# Designing a nanobody against FlhF

The target is the flagellar biosynthesis regulator FlhF from Phyllobacteriaceae.

Target sequence: MLNFAYLDALEDDQSSARDSERQIYQKALDLINEAECGEASIGARSEAIHFNIRMWSFFMEDLARPDNACAAEFKAGFISVGIFVLKRLQAMRNDPKLDFTAVKEINETILAGLGRENENLS

Starting nanobody, numbered sequentially: QVQLVETGGGLVQPGGSLKLSCAASGSTSGILEMGWYRQAPGKQRELVATMTIVGETRSEDSVKGRFTISRDNAKNTVYLQMNSLKPEDTAVYYCNALAVDGRLVDYWGQGTQVTVSS

Modelled complex:
């Protein structure tokens, strides 16, 4: 199941890539919200951590490709954010006191930037 | 679209201090990181200091201990406190915002001149 979302993201064309990115970030947030629910199932935290690690690892690997057309300056900035997120998620595996607050804020910020309301100002 | 306005540049003697400010306006909800780059005449633009929306910072080694980046509570304004200024800090300082605005984009301010000389 989880492997199919990753493979689908690799095959999307450019016109559907934004829809796929929004869906992936929304899924990442849904899993976090389910893990933070007071009635969260056993394993919900681990599932949220694992999905967010896979999602961010995929985006970081894609940005690191030499043939990626993005400008070097903003690649470095986004890579810095991604490194922080991955380090936080890895630490959360070993320390149940660490929460999703920072990862959630970053994911929510990205999802908000992908929303339609920003496009109406253009 | 994000607009960035820098203030606080100027002329200062070696050993002096300046505080730069950069205010972001427009579609700021997608901003992931803000900060400062600088460009001296004949040189490439280089990182000075940046801060992510979660407070993680990056800075160039030559400014560590002398320059401090901070931000306001709304996260739309970043400051660069520059202490112990040296002539080699002379440059145009540019505010930068890394944001998602439909896609991943950089926004740049017009720059503010910092000149450190006797």
């Amino acid at each position: 199941m989880l492997n199919f979302a990753y493979l689908d993201a690799l095959e999307d064309d450019q016109s559907s890539a934004r829809d796929s990115e929004r869906q992936i970030y929304q899924k990442a947030l849904d899993l976090i919200n389910e893990a933070e629910c007071g009635e969260a199932s056993i394993g919900a935290r681990s599932e949220a951590i694992h999905f967010n690690i896979r999602m961010w690892s995929f985006f970081m690997e894609d940005l690191a490709r030499p043939d990626n057309a993005c400008a070097a300056e903003f690649k470095a900035g986004f890579i810095s954010v991604g490194i922080f997120v991955l380090k936080r998620l890895q630490a959360m595996r070993n320390d149940p006191k660490l929460d999703f607050t920072a990862v959630k804020e970053i994911n929510e910020t990205i999802l908000a930037g992908l929303g339609r309301e920003n496009e109406n100002l253009s | 679209q994000v607009q960035l306005v820098e203030t606080g540049g100027g002329l200062v003697q070696p050993g002096g201090s300046l505080k730069l400010s950069c205010a972001a306006s427009g579609s700021t909800s997608g901003i992931l990181e803000m900060g400062w780059y600088r460009q001296a005449p004949g040189k490439q633009r280089e990182l000075v200091a940046t801060m992510t929306i979660v407070g993680e910072t990056r800075s160039e080694d030559s400014v560590k201990g002398r320059f401090t980046i901070s931000r306001d509570n709304a996260k739309n304004t970043v400051y660069l406190q520059m202490n112990s200024l040296k002539p080699e800090d002379t440059a145009v300082y540019y505010c930068n915002a890394l944001a998602v605005d439909g896609r991943l984009v950089d926004y740049w301010g017009q720059g503010t001149q910092v000149t450190v000389s006797s």

All structures and outcomes here come from computation, not from experiment.

## CDR3 and the target's F74–F84 face

What verdict would you give the binder mutation D106Q?

Result: Favourable; predicted binding goes up, and Q106 is kept. This CDR3 position rests against target F74 before and after. A neutral amide may suit that aromatic neighbour better than a charge, though no new contact explains the gain.

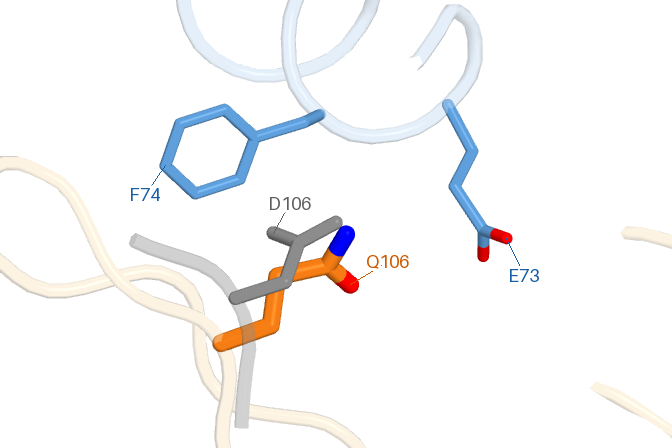
D106Q beside target E73 and F74, with the old side chain gray, the new one orange and the target's residues blue. Each close-up shows one of several predicted models, with close polar atoms joined by dashes; the text counts only contacts that most of the models share.

Is a design adding S29F, G30L, E56G and L104R worth synthesizing for tighter binding?

Result: No, it is predicted to bind far worse, with no reliable placement on the target. Binder E56 previously lay against target F84, and binder L104 against target F74 and F78. Putting arginine beside those rings may be costly, but no mutation is tested separately.

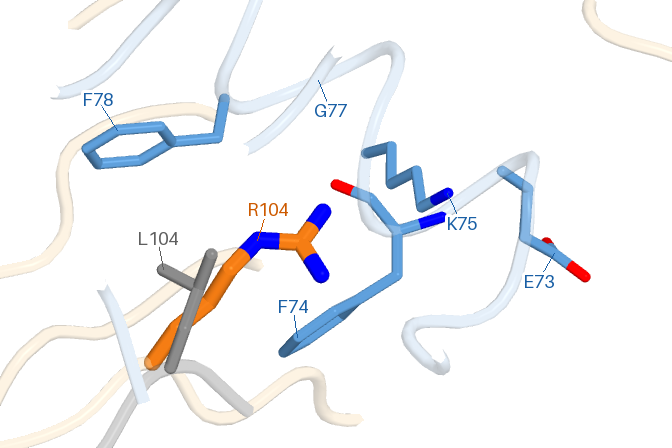
L104R, overlaid on the earlier pose, near target F74, G77 and F78.

Do E33R, T52N, I53F and R58K together hurt binding?

Result: Yes, predicted binding falls sharply, and no convincing complex forms. The mutations replace binder R58, which hydrogen-bonds to target S80, and binder I53, which meets target E105 and T109. Disturbing either could contribute.

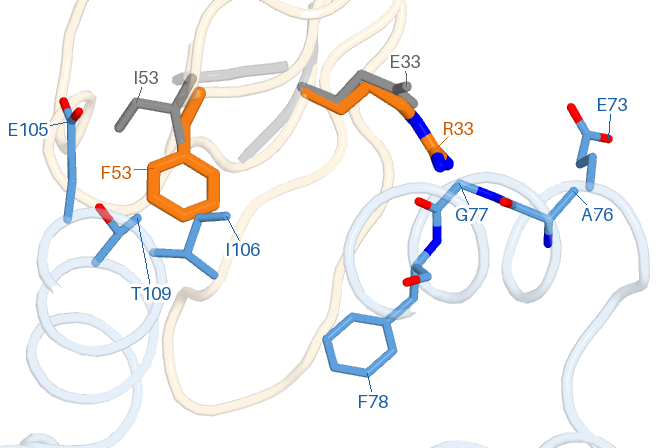
I53F and E33R, overlaid on the earlier pose, near target G77, E105 and T109.

## CDR1, CDR2 and their neighbours

Should E33N alone be avoided?

Result: In this setting, yes; predicted binding drops. Binder E33 grazes target G77 and S80, and asparagine similarly only brushes target G77 and V81. Binder R58 also loses its packing against target S80, which may explain the decline.

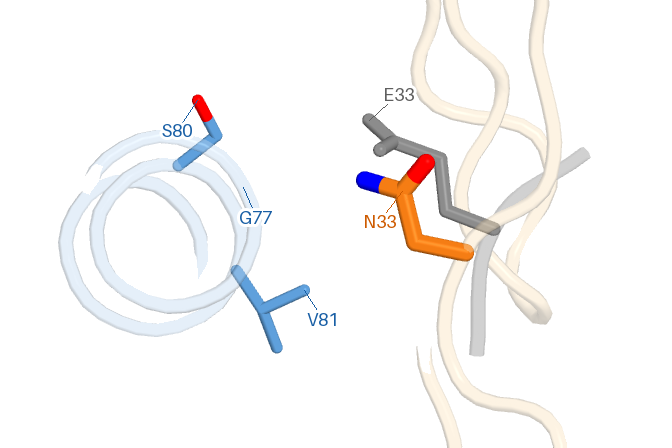
E33N beside target G77, S80 and V81.

Is pairing S29E with T52L bad news for binding?

Result: No, predicted binding rises, and both join the best design so far. Binder T52 hardly reaches target V81, whereas the larger, nonpolar leucine settles against target V81 and F84. Binder E29 comes near target R116, an opposite charge. Binder E33 and Q106 also gain hydrogen bonds, to target S80 and the F74 backbone respectively. Either mutation could be responsible.

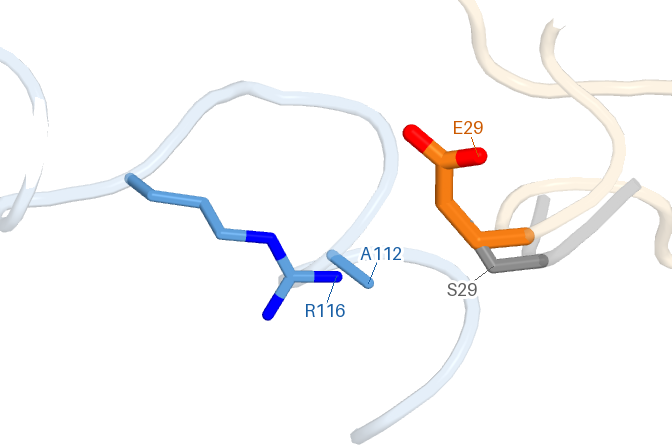
S29E beside target A112 and R116.

## The loops facing the target's E105–R116 stretch

How would you judge I31V, L32K, G102P and L104Y together?

Result: Very unfavourable; predicted binding falls steeply, with no dependable pose. Lysine brings a charge to where binder L32 met target F78, T109 and I110. Proline lacks an amide hydrogen and restricts the loop, so it could disrupt the backbone hydrogen bond between binder G102 and target G113.

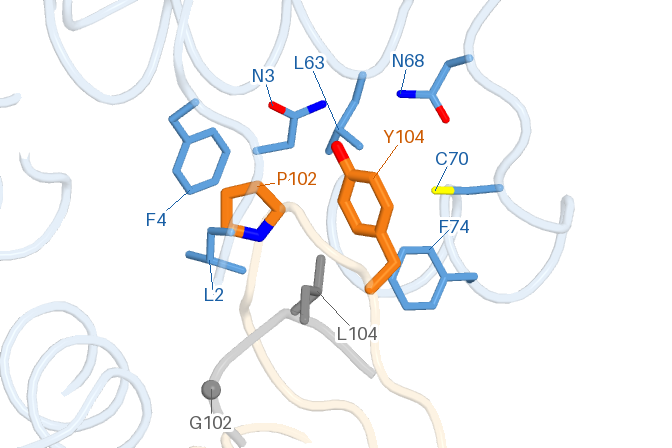
G102P and L104Y, overlaid on the earlier pose, with target F4, L63 and F74.

Is a design with E33N, I53L, D101N and L104V worth making?

Result: Yes, it is expected to bind better, and all four mutations carry forward. Binder N101 hydrogen-bonds to target R116, where aspartate only skimmed target G113. Binder position 33 trades its hydrogen bond to target S80 for one to the G77 backbone. Binder L53 reaches target T109 as well as E105, and binder V104 retains target F74 and F78.

Elsewhere, binder Y37 bonds to the target E73 backbone and the binder V100 backbone to target R116, although binder K75 loses its salt bridge to target E105. E33N was unfavourable alone, so either its setting matters or the other mutations outweigh it.

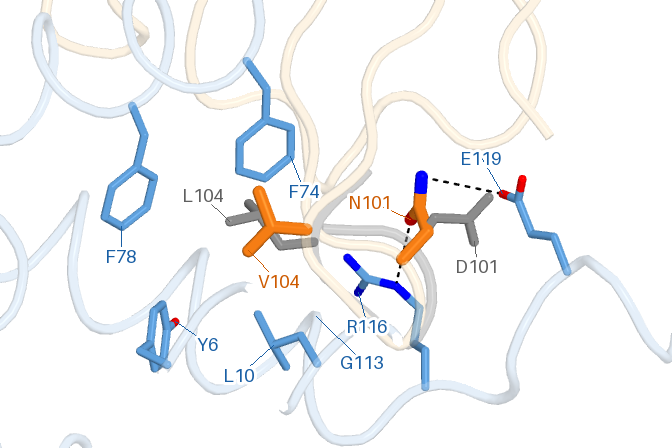
L104V and D101N near target F74, F78 and R116, with the old binder overlaid on the new pose.

Does combining T50I, V54L, V100D and V104A hurt binding?

Result: Yes, badly; the prediction finds no credible binding arrangement. Binder V100 sat against target I110, G113 and L114, a nonpolar patch likely to disfavour aspartate. The mutations also resize binder V54 and V104, both in contact with the target, so the cause remains open.

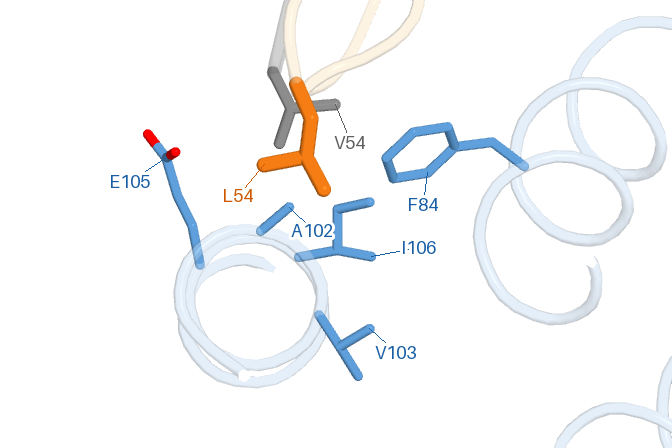
V54L, overlaid on the earlier pose, among target F84, A102, E105 and I106.

Should N101Q be avoided?

Result: Yes, computed binding drops. Glutamine keeps the amide but is one carbon longer, and it loses the hydrogen bond to target R116, suggesting that reach matters. Binder R45 also loses a salt bridge to target E73, and binder Q106 its bonds to the target E73 and F74 backbone.

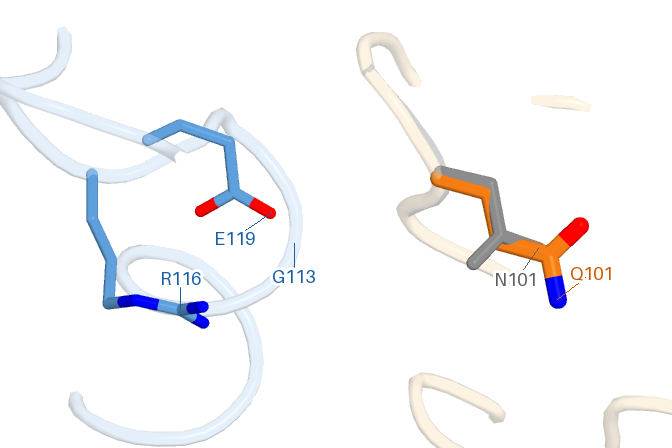
N101Q beside target G113, R116 and E119.

## The target's aromatic surface and its rim

Are L32F and L52D bad news for binding?

Result: Yes, predicted binding suffers greatly, and the binder's position becomes uncertain. Binder L32 lay against target T109 and I110, and binder L52 against target S80 and F84. Phenylalanine may crowd the first site, while aspartate puts a charge beside a ring at the second.

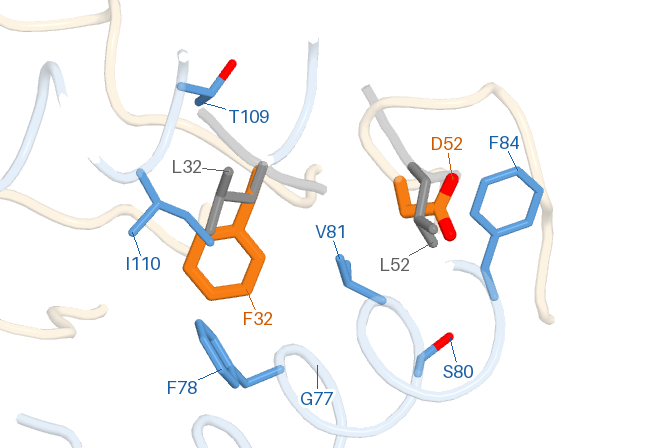
L32F and L52D with target S80, F84, T109 and I110.

What is your verdict on L98F with Y107R?

Result: Unfavourable; modelled binding goes down. Binder F98 keeps leucine's contacts with target F74 and G77 but loses F78, despite being larger. Binder Y107 hydrogen-bonded to target E119, while arginine finds no stable partner even with its complementary charge. Either loss may matter.

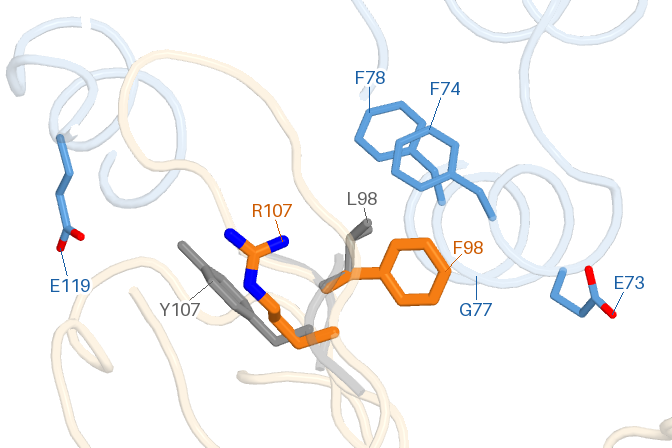
L98F and Y107R with target F74, G77, F78 and E119.

Would N33T, L52M, G102K and R103Q make a design worth synthesizing?

Result: No, it is expected to bind much worse. Binder K102 keeps the backbone bond to target G113 and adds contact with target R116 and E117, and binder M52 still meets target F84. However, binder positions 33 and 37 lose their hydrogen bonds to the target backbone, and binder L53 comes away from target E105 and T109. The new contacts apparently do not compensate.

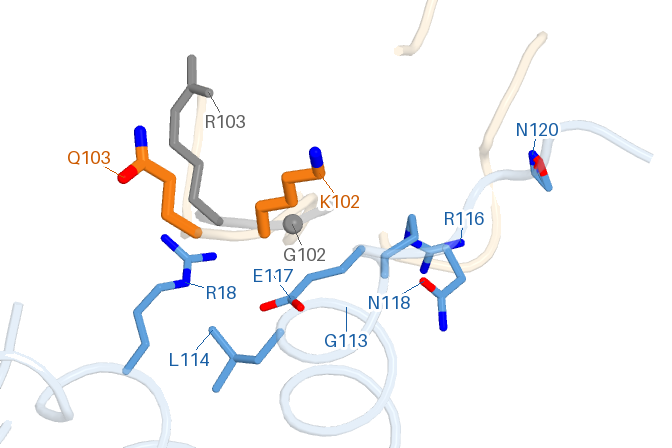
G102K and R103Q near target G113, L114, R116 and E117.

## Around target I106 and I110

Do V54Y and V100N hurt binding?

Result: Yes, predicted binding is far weaker, with no trustworthy pose. Binder V54 nestled among target F84, A102, E105 and I106, where tyrosine may be too bulky. Binder N100, like the earlier aspartate, would offer a polar group to nonpolar target I110 and L114.

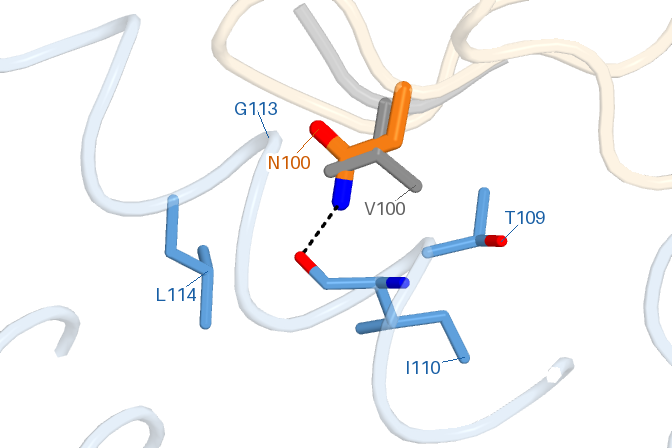
V100N beside target T109, I110, G113 and L114.

Should the pair L32T and L53G be avoided?

Result: Yes, computed binding plunges, and no clear complex emerges. Both binder leucines touched target T109, with L32 also reaching target I110 and L53 target E105. Shortening them probably removes useful nonpolar cover from this helix.

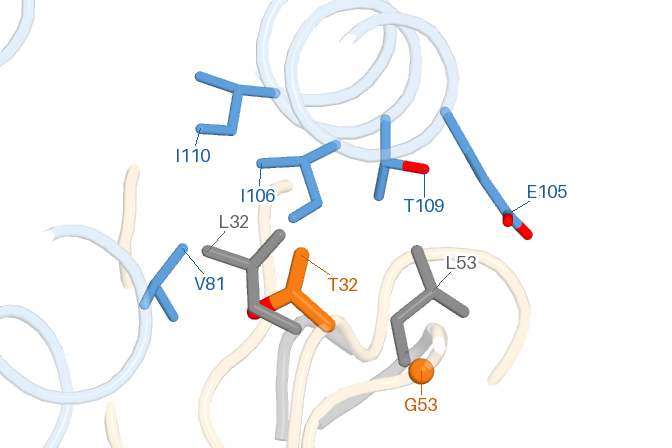
L32T and L53G, overlaid on the earlier pose, near target E105, T109 and I110.

Is L32Y by itself bad news?

Result: Yes, predicted binding suffers severely; this mutation alone leaves the binder without a reliable pose. Leucine fitted against target T109 and I110. Designs containing lysine, phenylalanine or threonine here fare similarly, suggesting that both leucine's shape and its nonpolar character matter.

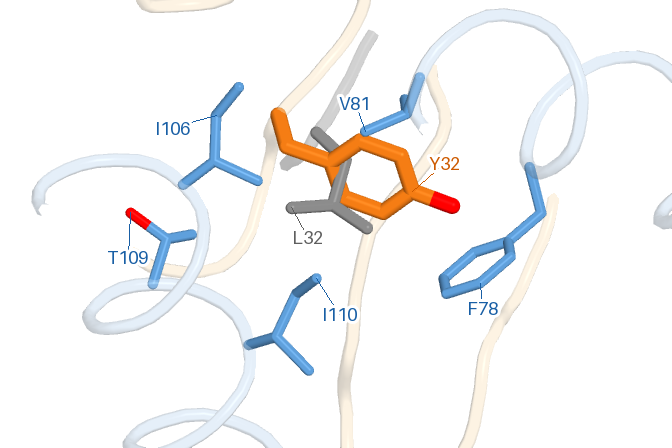
L32Y among target F78, V81, T109 and I110.

## CDR2 and the CDR3 tip

What verdict do L52V and R103V earn together?

Result: Strongly unfavourable; predicted binding is much lower. Binder V52 meets target V81 and F84 instead of S80 and F84, and binder V103 leans on target R18, where arginine made only glancing contacts. Binder L53 and R58 lose their packing against target T109 and S80 respectively, though the contacts do not clearly explain so large a drop.

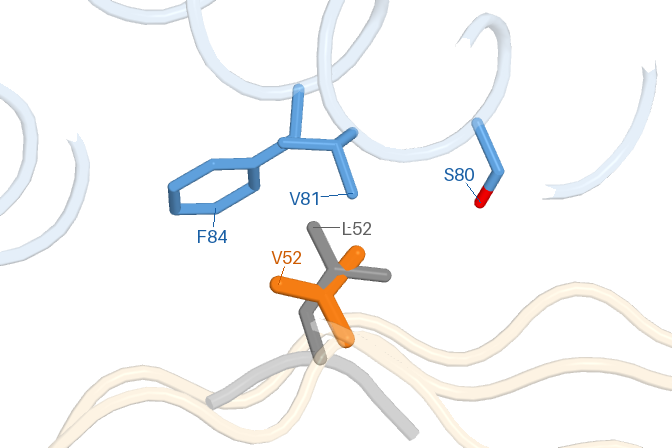
L52V beside target S80, V81 and F84.

Is a design with G30R, V100I, N101K and R103V worth making for tighter binding?

Result: No, it is predicted to bind far worse. Binder R30 gains contact with target A112, and binder I100 retains valine's nonpolar partners. However, binder positions 100 and 101 both lose their hydrogen bonds to target R116, which lysine may repel. As with N101Q, the polar links from binder R45 and Q106 to target E73 and F74 disappear.

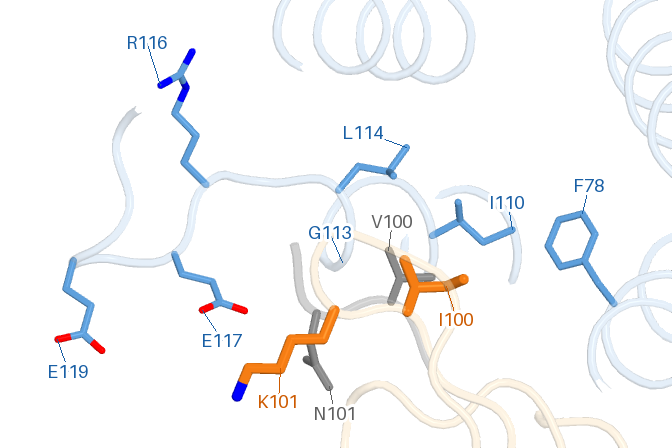
V100I and N101K near target I110, G113, L114 and R116.

## The whole interface

The best design overall carries S29E, E33N, T52L, I53L, D101N, L104V and D106Q. It has a confidently modelled interface and is predicted to bind far better than the starting nanobody.

Final sequence: QVQLVETGGGLVQPGGSLKLSCAASGSTEGILNMGWYRQAPGKQRELVATMLLVGETRSEDSVKGRFTISRDNAKNTVYLQMNSLKPEDTAVYYCNALAVNGRVVQYWGQGTQVTVSS

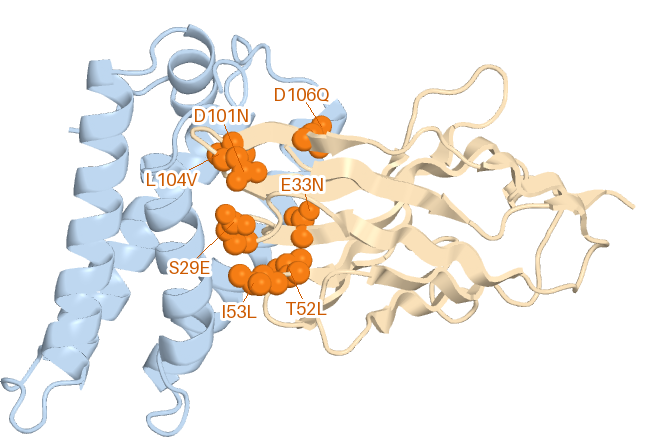
The final complex, with the target pale blue, the binder pale orange and side chains that differ from the start as orange spheres.

The predictions favour medium-sized aliphatic side chains against the target's helices. Binder L32 and V100 cover the area around target I110, binder L52 and V54 meet target F84, and binder L53 reaches target E105 and T109. Binder L98 and V104 lie against target F74 and F78.

Around this core, they favour well-placed polar groups: binder N101 for target R116, binder Q106 for the target E73 and F74 backbone, and binder R58 for target S80. Binder G102 adds a backbone bond to target G113.

Single mutations support binder L32, N101 and Q106 most directly; the other preferences are inferred from combinations. On that evidence, the predictions argue against charged or polar replacements in the core, aromatic rings in place of its leucines and valines, and longer side chains at binder position 101.